Scientist: The target is 50S ribosomal protein L7 from Ruminococcus, with this sequence: MRRWNMHYRQNWQGILSICRKAGKLAMGLEPTKDAMYCGTVSGVLVASDASAKTRKEAAFYCGQAQVPCLELAFTKADFAQMIGRGSGVLAICDDGFFRKMQLLAEQEKQEPRGEA

The binder is a nanobody, which starts as: QVQLVESGGGLVQAGGSLRLSCAASGRTFSIKTMGWFRQAPGKEREIVGAIRWSRGITYYADSVRGRVTISRDYAQNTVYLQMNSLKPEDTAVYYCAAYLYGGSGGGDPQKGYEYWGQGTQVTVSS

Predicted complex (target, then binder):
Amino acid sequence: MRRWNMHYRQNWQGILSICRKAGKLAMGLEPTKDAMYCGTVSGVLVASDASAKTRKEAAFYCGQAQVPCLELAFTKADFAQMIGRGSGVLAICDDGFFRKMQLLAEQEKQEPRGEA
Amino acid sequence: QVQLVESGGGLVQAGGSLRLSCAASGRTFSIKTMGWFRQAPGKEREIVGAIRWSRGITYYADSVRGRVTISRDYAQNTVYLQMNSLKPEDTAVYYCAAYLYGGSGGGDPQKGYEYWGQGTQVTVSS
Repeated sequence: MRRWNMHYRQNWQGILSICRKAGKLAMGLEPTKDAMYCGTVSGVLVASDASAKTRKEAAFYCGQAQVPCLELAFTKADFAQMIGRGSGVLAICDDGFFRKMQLLAEQEKQEPRGEA
Repeated sequence: QVQLVESGGGLVQAGGSLRLSCAASGRTFSIKTMGWFRQAPGKEREIVGAIRWSRGITYYADSVRGRVTISRDYAQNTVYLQMNSLKPEDTAVYYCAAYLYGGSGGGDPQKGYEYWGQGTQVTVSS
């Protein structure tokens, strides 16, 4: 509860929901890999509670594709609440949506948040 | 508004090599990614690999990694698929496809490829 974060969370839920409805969201490691092979990924989001294996594989595919990999403070359960399915990895398959997500993530870094 | 024509298919013995070509015409400036796909009889169409058109970055499916190379001639609007060490399981119709800027690639990335060639048959005999 150290966050605002109702507005921040709501903004993420909004953009993720629109991204999914537009058919530009791949959810999970295998769908992300498929999208990477097809060259359609603009960037990847990683949940805060993703396993070490999932983080390593996501980093590997993002490196090969030369696309950003963003680790977020949201858990898999948070993603489940926002978009109906909890995954450790989400691929964003649209340059415009992903650019907006990068801007949202930068807002989090700009607002100081104490630990606890 | 993009047309794609594949060529270079044929019959080849296992262990052999083959080079496929795909010539693009029309509104080629809109192309973000060119993909090579294949469909064997009775199987679903699958990605072989892709190339980001302007950046030249390539992607390969695990089943063909190390045996294929995708390249492009940007001035000729042509993409190539060089296949080496061919196996009987590589027998399929091979398709070139174009993914345009603004395309959808999320839930089913193959369906985000809007333009497709007619395909070229590759047959690998044992």

Where does it sit?

Colleague: Around a helix end and the following loop, target residues K33 to T40. Target C38 is central, surrounded by binder F37, I47, A50, P109 and Y113. Binder K32 and D62 form salt bridges with target D95 and K33, respectively. Numbering is sequential along each chain, not an antibody scheme. Every structure and effect on binding here is computed rather than measured.

Scientist: What does P109A in CDR3 do?

Colleague: It is predicted to improve binding. Proline lies against target D34, A35 and C38, and alanine keeps D34 and C38. Elsewhere, binder K32 gains a hydrogen bond to target S42, and binder Y99 one to the backbone of target C93. Removing the ring may let the loop settle differently. This mutant becomes the parent, the design that further swaps build on and are compared with.

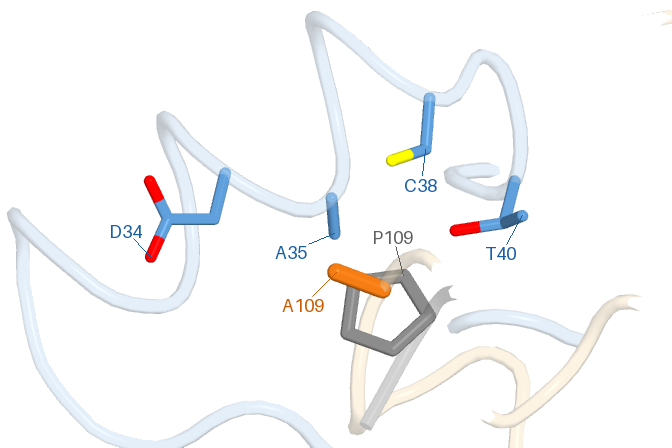
P109A beside target D34, A35 and C38, with the old side chain gray, the new one orange and target residues blue. The close-ups each come from a single predicted structure, whose polar contacts are dashed; the description keeps to bonds found in a majority of the models.

Scientist: And Y59L/G107I, in CDR2 and CDR3?

Colleague: Predicted binding improves, making this the parent. Tyrosine touched target Y37, G39 and A65; in a shifted pose, leucine nestles among M36, Y37, Y61 and Q64. Position 107 trades a backbone hydrogen bond with target G23 for packing against A26 and C93. Binder K32 loses its salt bridge, while binder T33 moves onto target C38. Both new side chains plausibly bury nonpolar surface, but neither can take the credit alone.

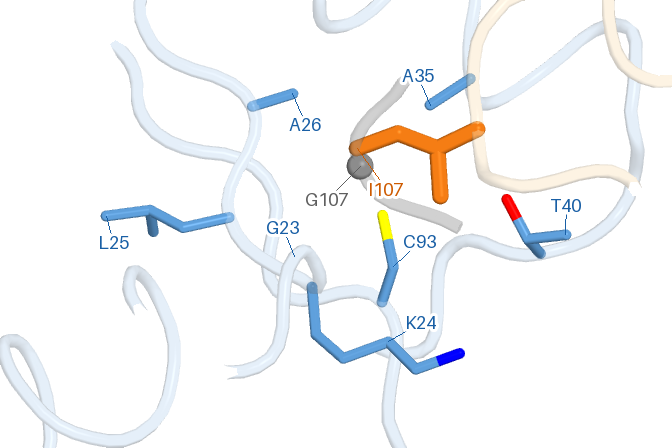
G107I near target G23, K24, A26 and C93.

Scientist: What about R52N/A109P?

Colleague: Binding is predicted to be essentially unchanged, so the parent stays. In CDR2, arginine rests on target G39, whereas asparagine finds no lasting partner. Proline replaces alanine's backbone hydrogen bond to target D34 with packing on D34 and C38. The gains and losses may cancel.

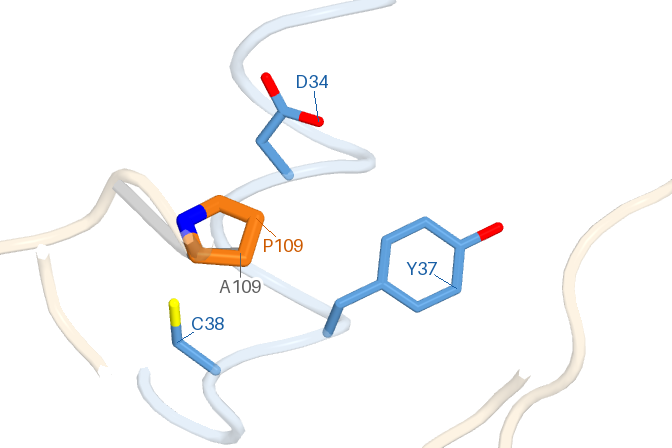
A109P with target D34, Y37 and C38.

Scientist: How does D108T in CDR3 fare?

Colleague: This swap is predicted to impair binding severely, and it is dropped. Aspartate sits near target D34, so removing a like charge sounds helpful, yet the mutant cannot be placed reliably on the target. The contacts don't explain this.

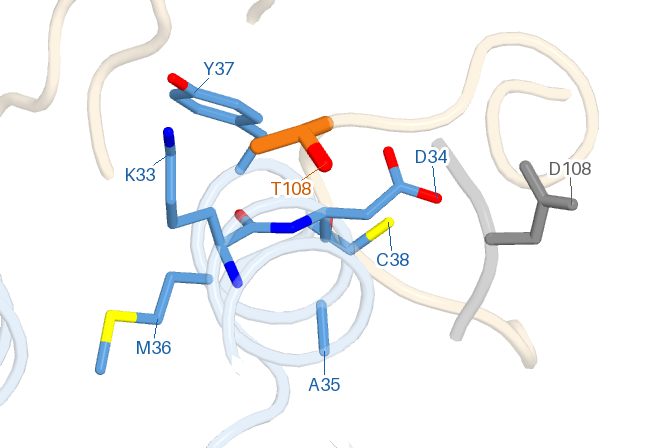
D108T overlaid on the parent's pose, near target D34, Y37 and C38.

Scientist: What happens with L59I/Y99S?

Colleague: The pair greatly impairs predicted binding and isn't kept. Isoleucine holds target M36 and Y37 but misses Y61 and Q64, and serine in CDR3 gives up tyrosine's packing on target C38 and T40. The pose shifts, and although binder G103 gains a hydrogen bond to target K24, binder I107 leaves target A26. Either the altered branching or the missing ring could be responsible.

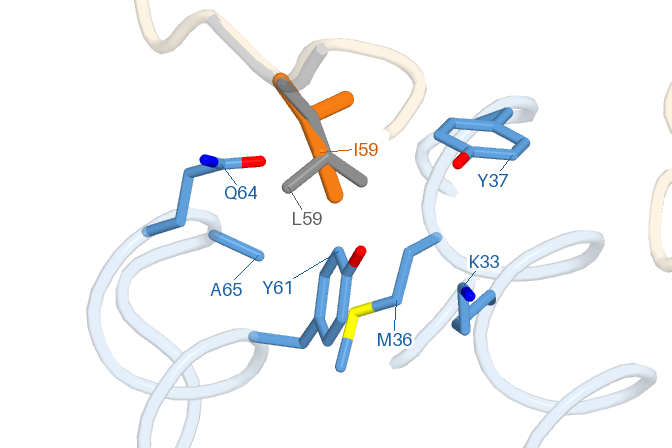
L59I among target M36, Y37, Y61 and Q64.

Scientist: And K32W/R52E, in CDR1 and CDR2?

Colleague: A large impairment is predicted, with no dependable pose. In the parent, which stays, lysine hydrogen-bonds to the backbone of target G39 and arginine leans on that same glycine. A bulky ring or a reversed charge may fit poorly beside this loop.

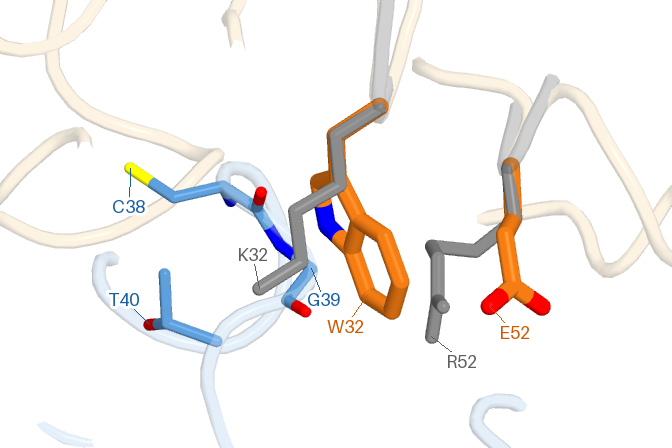
K32W/R52E superimposed on the parent's pose, by target C38, G39 and T40.

Scientist: What does T33N/L59I/Y113S give?

Colleague: It is predicted to impair binding sharply and is set aside. In the parent, binder T33 in CDR1 and Y113 in CDR3 both press on target C38, and hydrogen-bond to the backbones of target C38 and Y37, respectively. The swaps may disturb that grip along with leucine's packing, though the mutant's placement is too uncertain to tell.

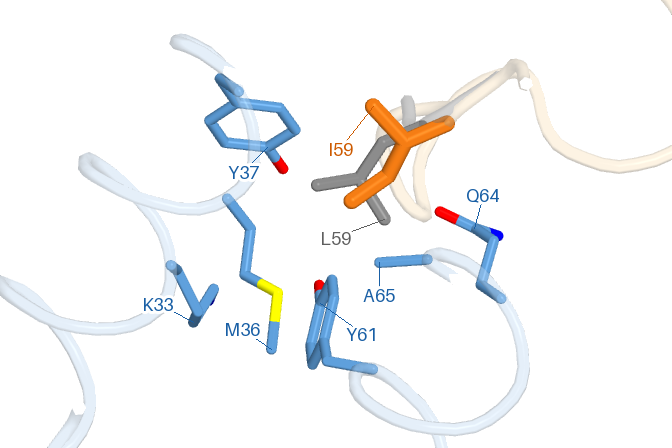
L59I with target M36, Y37, Y61 and Q64 around it.

Scientist: How about T58V/L59V/I107R?

Colleague: Modelled binding is heavily impaired, so the parent stands. CDR2 position 58 only grazes target Q64 either way. Valine at 59 touches target Y37, Q64 and A65 but loses M36 and Y61, while arginine lies on target L25 and A26, leaving C93. The shifted pose restores binder K32's salt bridge but pulls binder T33 off target C38. The recovered charge pair apparently cannot offset the lost packing.

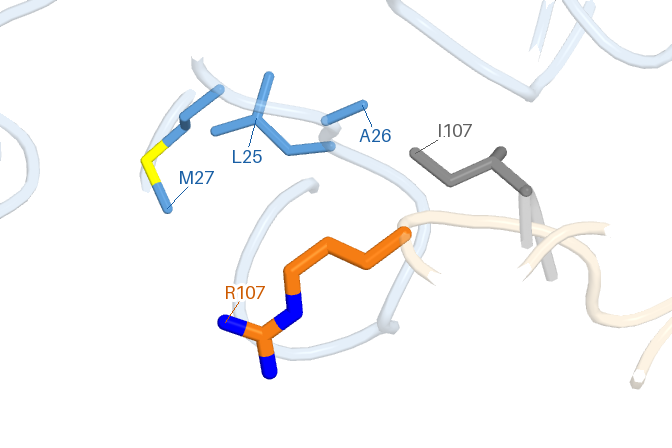
I107R near target L25, A26 and M27, with the parent laid onto the mutant's pose.

Scientist: And Y99R/A109V, both in CDR3?

Colleague: Predicted binding stays about level, and the parent is retained. Arginine covers target C38 and T40 as tyrosine does, perhaps because its long chain can stand in for the ring. Valine packs against target D34, Y37 and C38, in place of alanine's backbone hydrogen bond to D34.

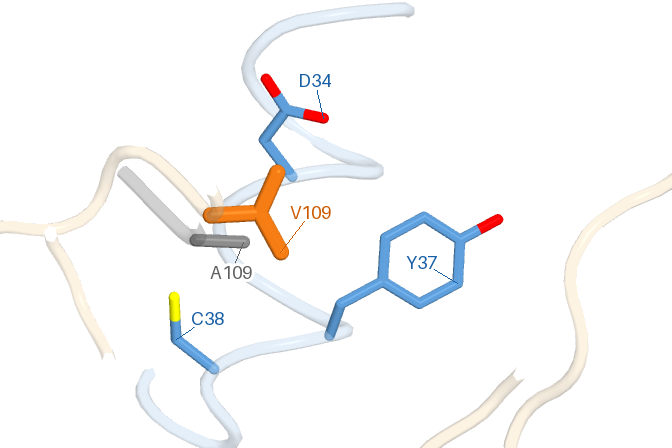
A109V next to target D34, Y37 and C38.

Scientist: What does I57Y do in CDR2?

Colleague: It is predicted to impair binding and isn't carried forward. Tyrosine keeps isoleucine's packing on target A65 and Q66 and even adds a hydrogen bond to the A65 backbone, so the contacts leave the decline unexplained.

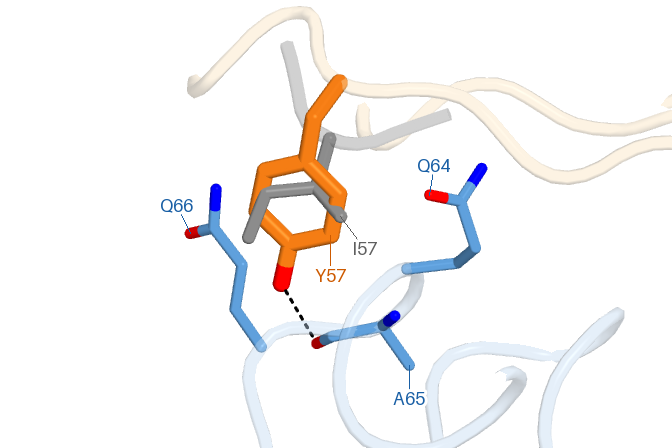
I57Y alongside target Q64, A65 and Q66.

Scientist: What about R52N/D108T/A109P?

Colleague: Together they are predicted to improve binding, and this mutant becomes the parent. Asparagine gives up target G39, threonine removes the negative charge near target D34 and just brushes C38, and proline packs on both. Binder G105 gains a backbone hydrogen bond to target K24, which binder I107 now touches too.

On the same parent, R52N/A109P is neutral and D108T alone is very damaging. So threonine helps only in company; perhaps relieving the repulsion pays off once proline shapes the loop or the arginine is gone.

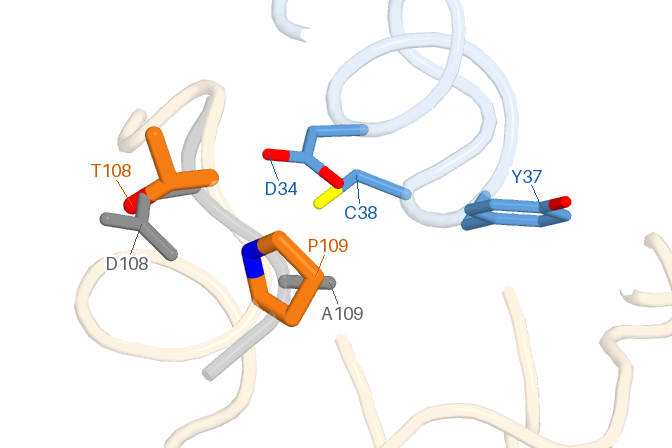
D108T/A109P beside target D34, Y37 and C38.

Scientist: How does P109E/Y113D fare?

Colleague: It is expected to impair binding drastically, yields no credible pose and is discarded. Both original rings rest on target C38. Carboxylates would be costly to bury there, and glutamate may also repel target D34.

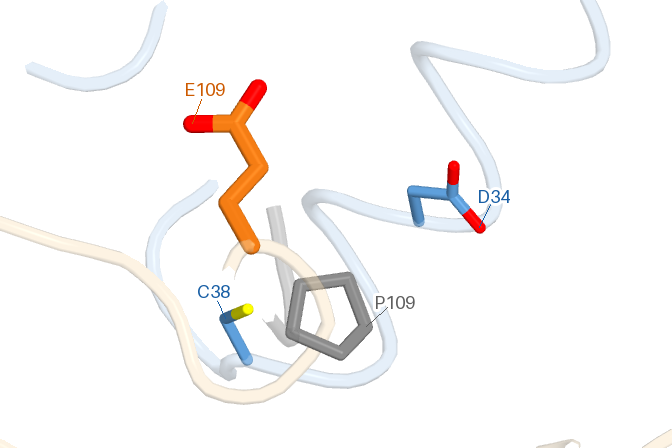
P109E placed on the parent's pose, near target D34 and C38.

Scientist: And Y99T?

Colleague: That impairs predicted binding, so tyrosine stays. Threonine scarcely reaches target C38, whereas tyrosine covers C38 and T40. Binder G105 and I107 also lose target K24, suggesting that a long side chain at 99 supports the rest of CDR3.

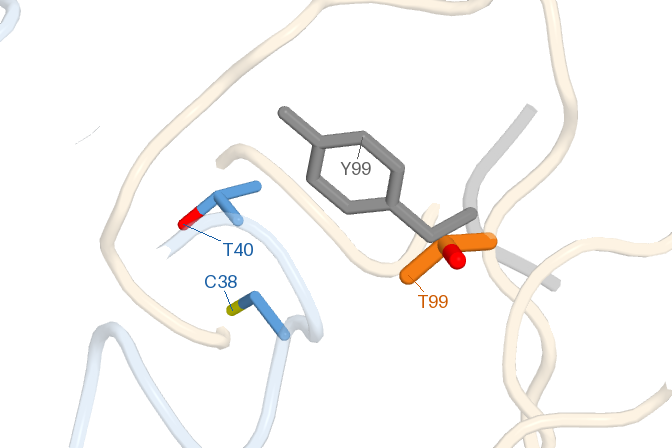
Y99T by target C38 and T40.

Scientist: What comes of K32R/R55K?

Colleague: No appreciable change in binding is predicted, and the parent remains. At 32, lysine now only skims target G39 and T40, while arginine packs on T40. At 55 in CDR2, lysine loses arginine's faint touch on target Q66. Both swaps conserve charge at what look like peripheral positions.

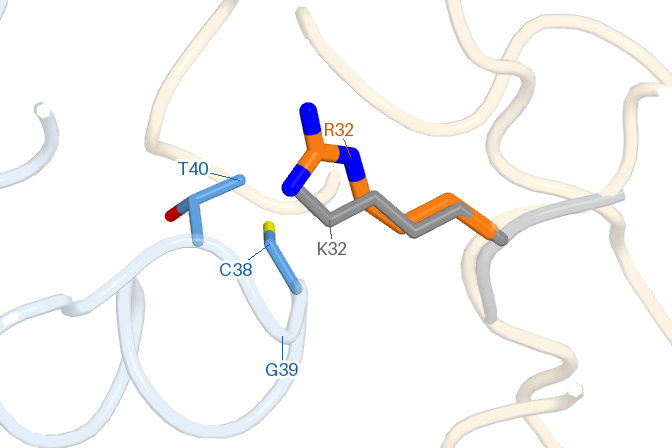
K32R near target C38, G39 and T40.

Scientist: What about Y113R?

Colleague: Binding is predicted to be severely impaired, and the swap is rejected. Tyrosine packs against target C38 and hydrogen-bonds to the Y37 backbone; with arginine, no trustworthy pose emerges. A flexible, charged chain probably cannot replace a ring that both covers the cysteine and positions a hydroxyl.

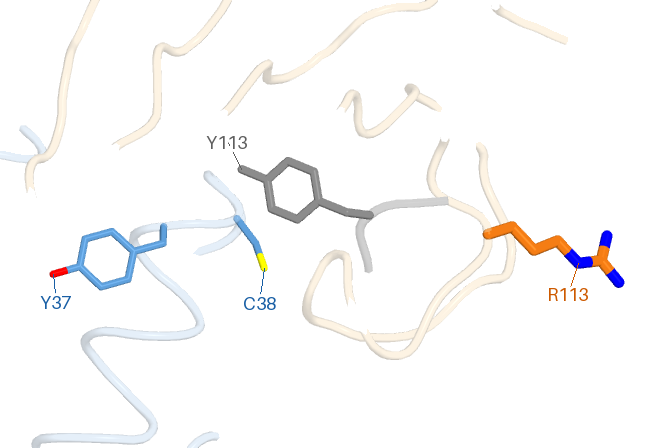
Y113R overlaid on the parent's pose, with target Y37 and C38.

Scientist: And L59Y/Y99N/T108F?

Colleague: This mutant is predicted to impair binding greatly and isn't adopted. Its placement is unresolved, so any cause is inferred. Tyrosine may not fit leucine's niche by target M36 and Y61, asparagine may be too short to cover target C38 and T40, and phenylalanine may crowd C38.

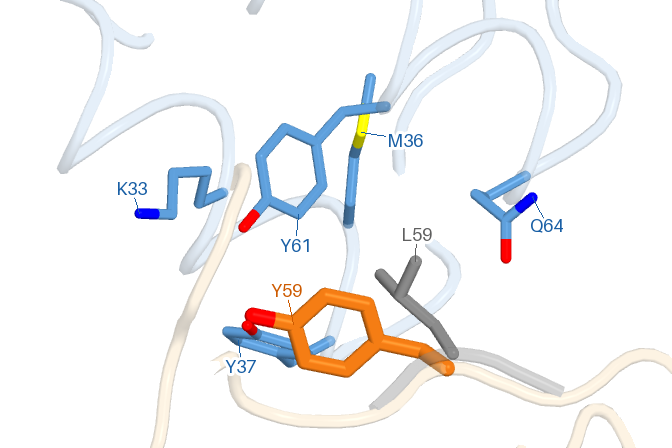
L59Y set on the parent's pose, among target M36, Y37, Y61 and Q64.

Scientist: What does T33R/P109L/Y113S do?

Colleague: It strongly impairs predicted binding, leaving no reliable pose, and the parent holds. All three original residues touch target C38. Arginine may be too large for threonine's place, leucine frees the backbone and serine lacks tyrosine's reach, but their effects can't be separated.

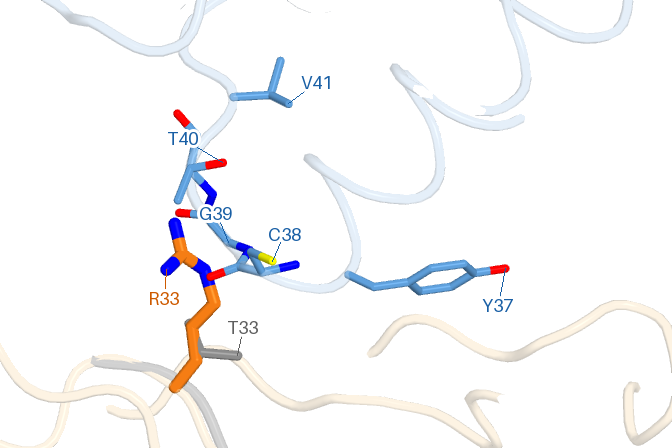
T33R superimposed on the parent's pose, by target Y37, C38, G39 and T40.

Scientist: Which design is best overall?

Colleague: The one carrying R52N/Y59L/G107I/D108T, with position 109 back to proline. Its modelled interface is confident, and its predicted binding is far better than the starting design's. Its sequence is: QVQLVESGGGLVQAGGSLRLSCAASGRTFSIKTMGWFRQAPGKEREIVGAINWSRGITLYADSVRGRVTISRDYAQNTVYLQMNSLKPEDTAVYYCAAYLYGGSGGITPQKGYEYWGQGTQVTVSS

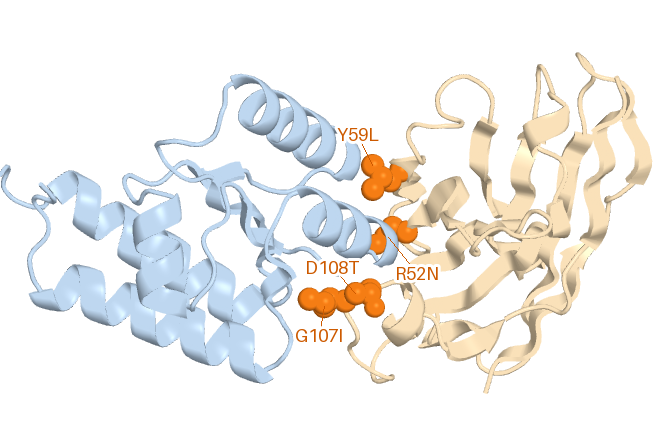
The whole final complex, with the target pale blue, the binder pale orange and side chains that differ from the start as orange spheres.

Scientist: So what does this target want from a binder?

Colleague: The predictions favor a snug, largely uncharged collar around target C38, made of binder T33, Y99, P109 and Y113, with T33 and Y113 hydrogen-bonding to the target backbone. Single swaps support tyrosine at 113 and a long side chain at 99.

On the flanks, they favor binder L59 against target M36, Y37 and Y61, together with binder I107 against target K24, A26 and C93, and isoleucine over tyrosine at binder 57. The framework contributes too, with binder I47 and Y60 meeting target Y37, and binder D62 pairing with target K33.

They argue against charge at binder 113, short side chains at 99 and, less certainly, replacing L59, which changes only alongside other swaps. Threonine at 108 is favored only with R52N/A109P, so judge a loop swap together with its surroundings.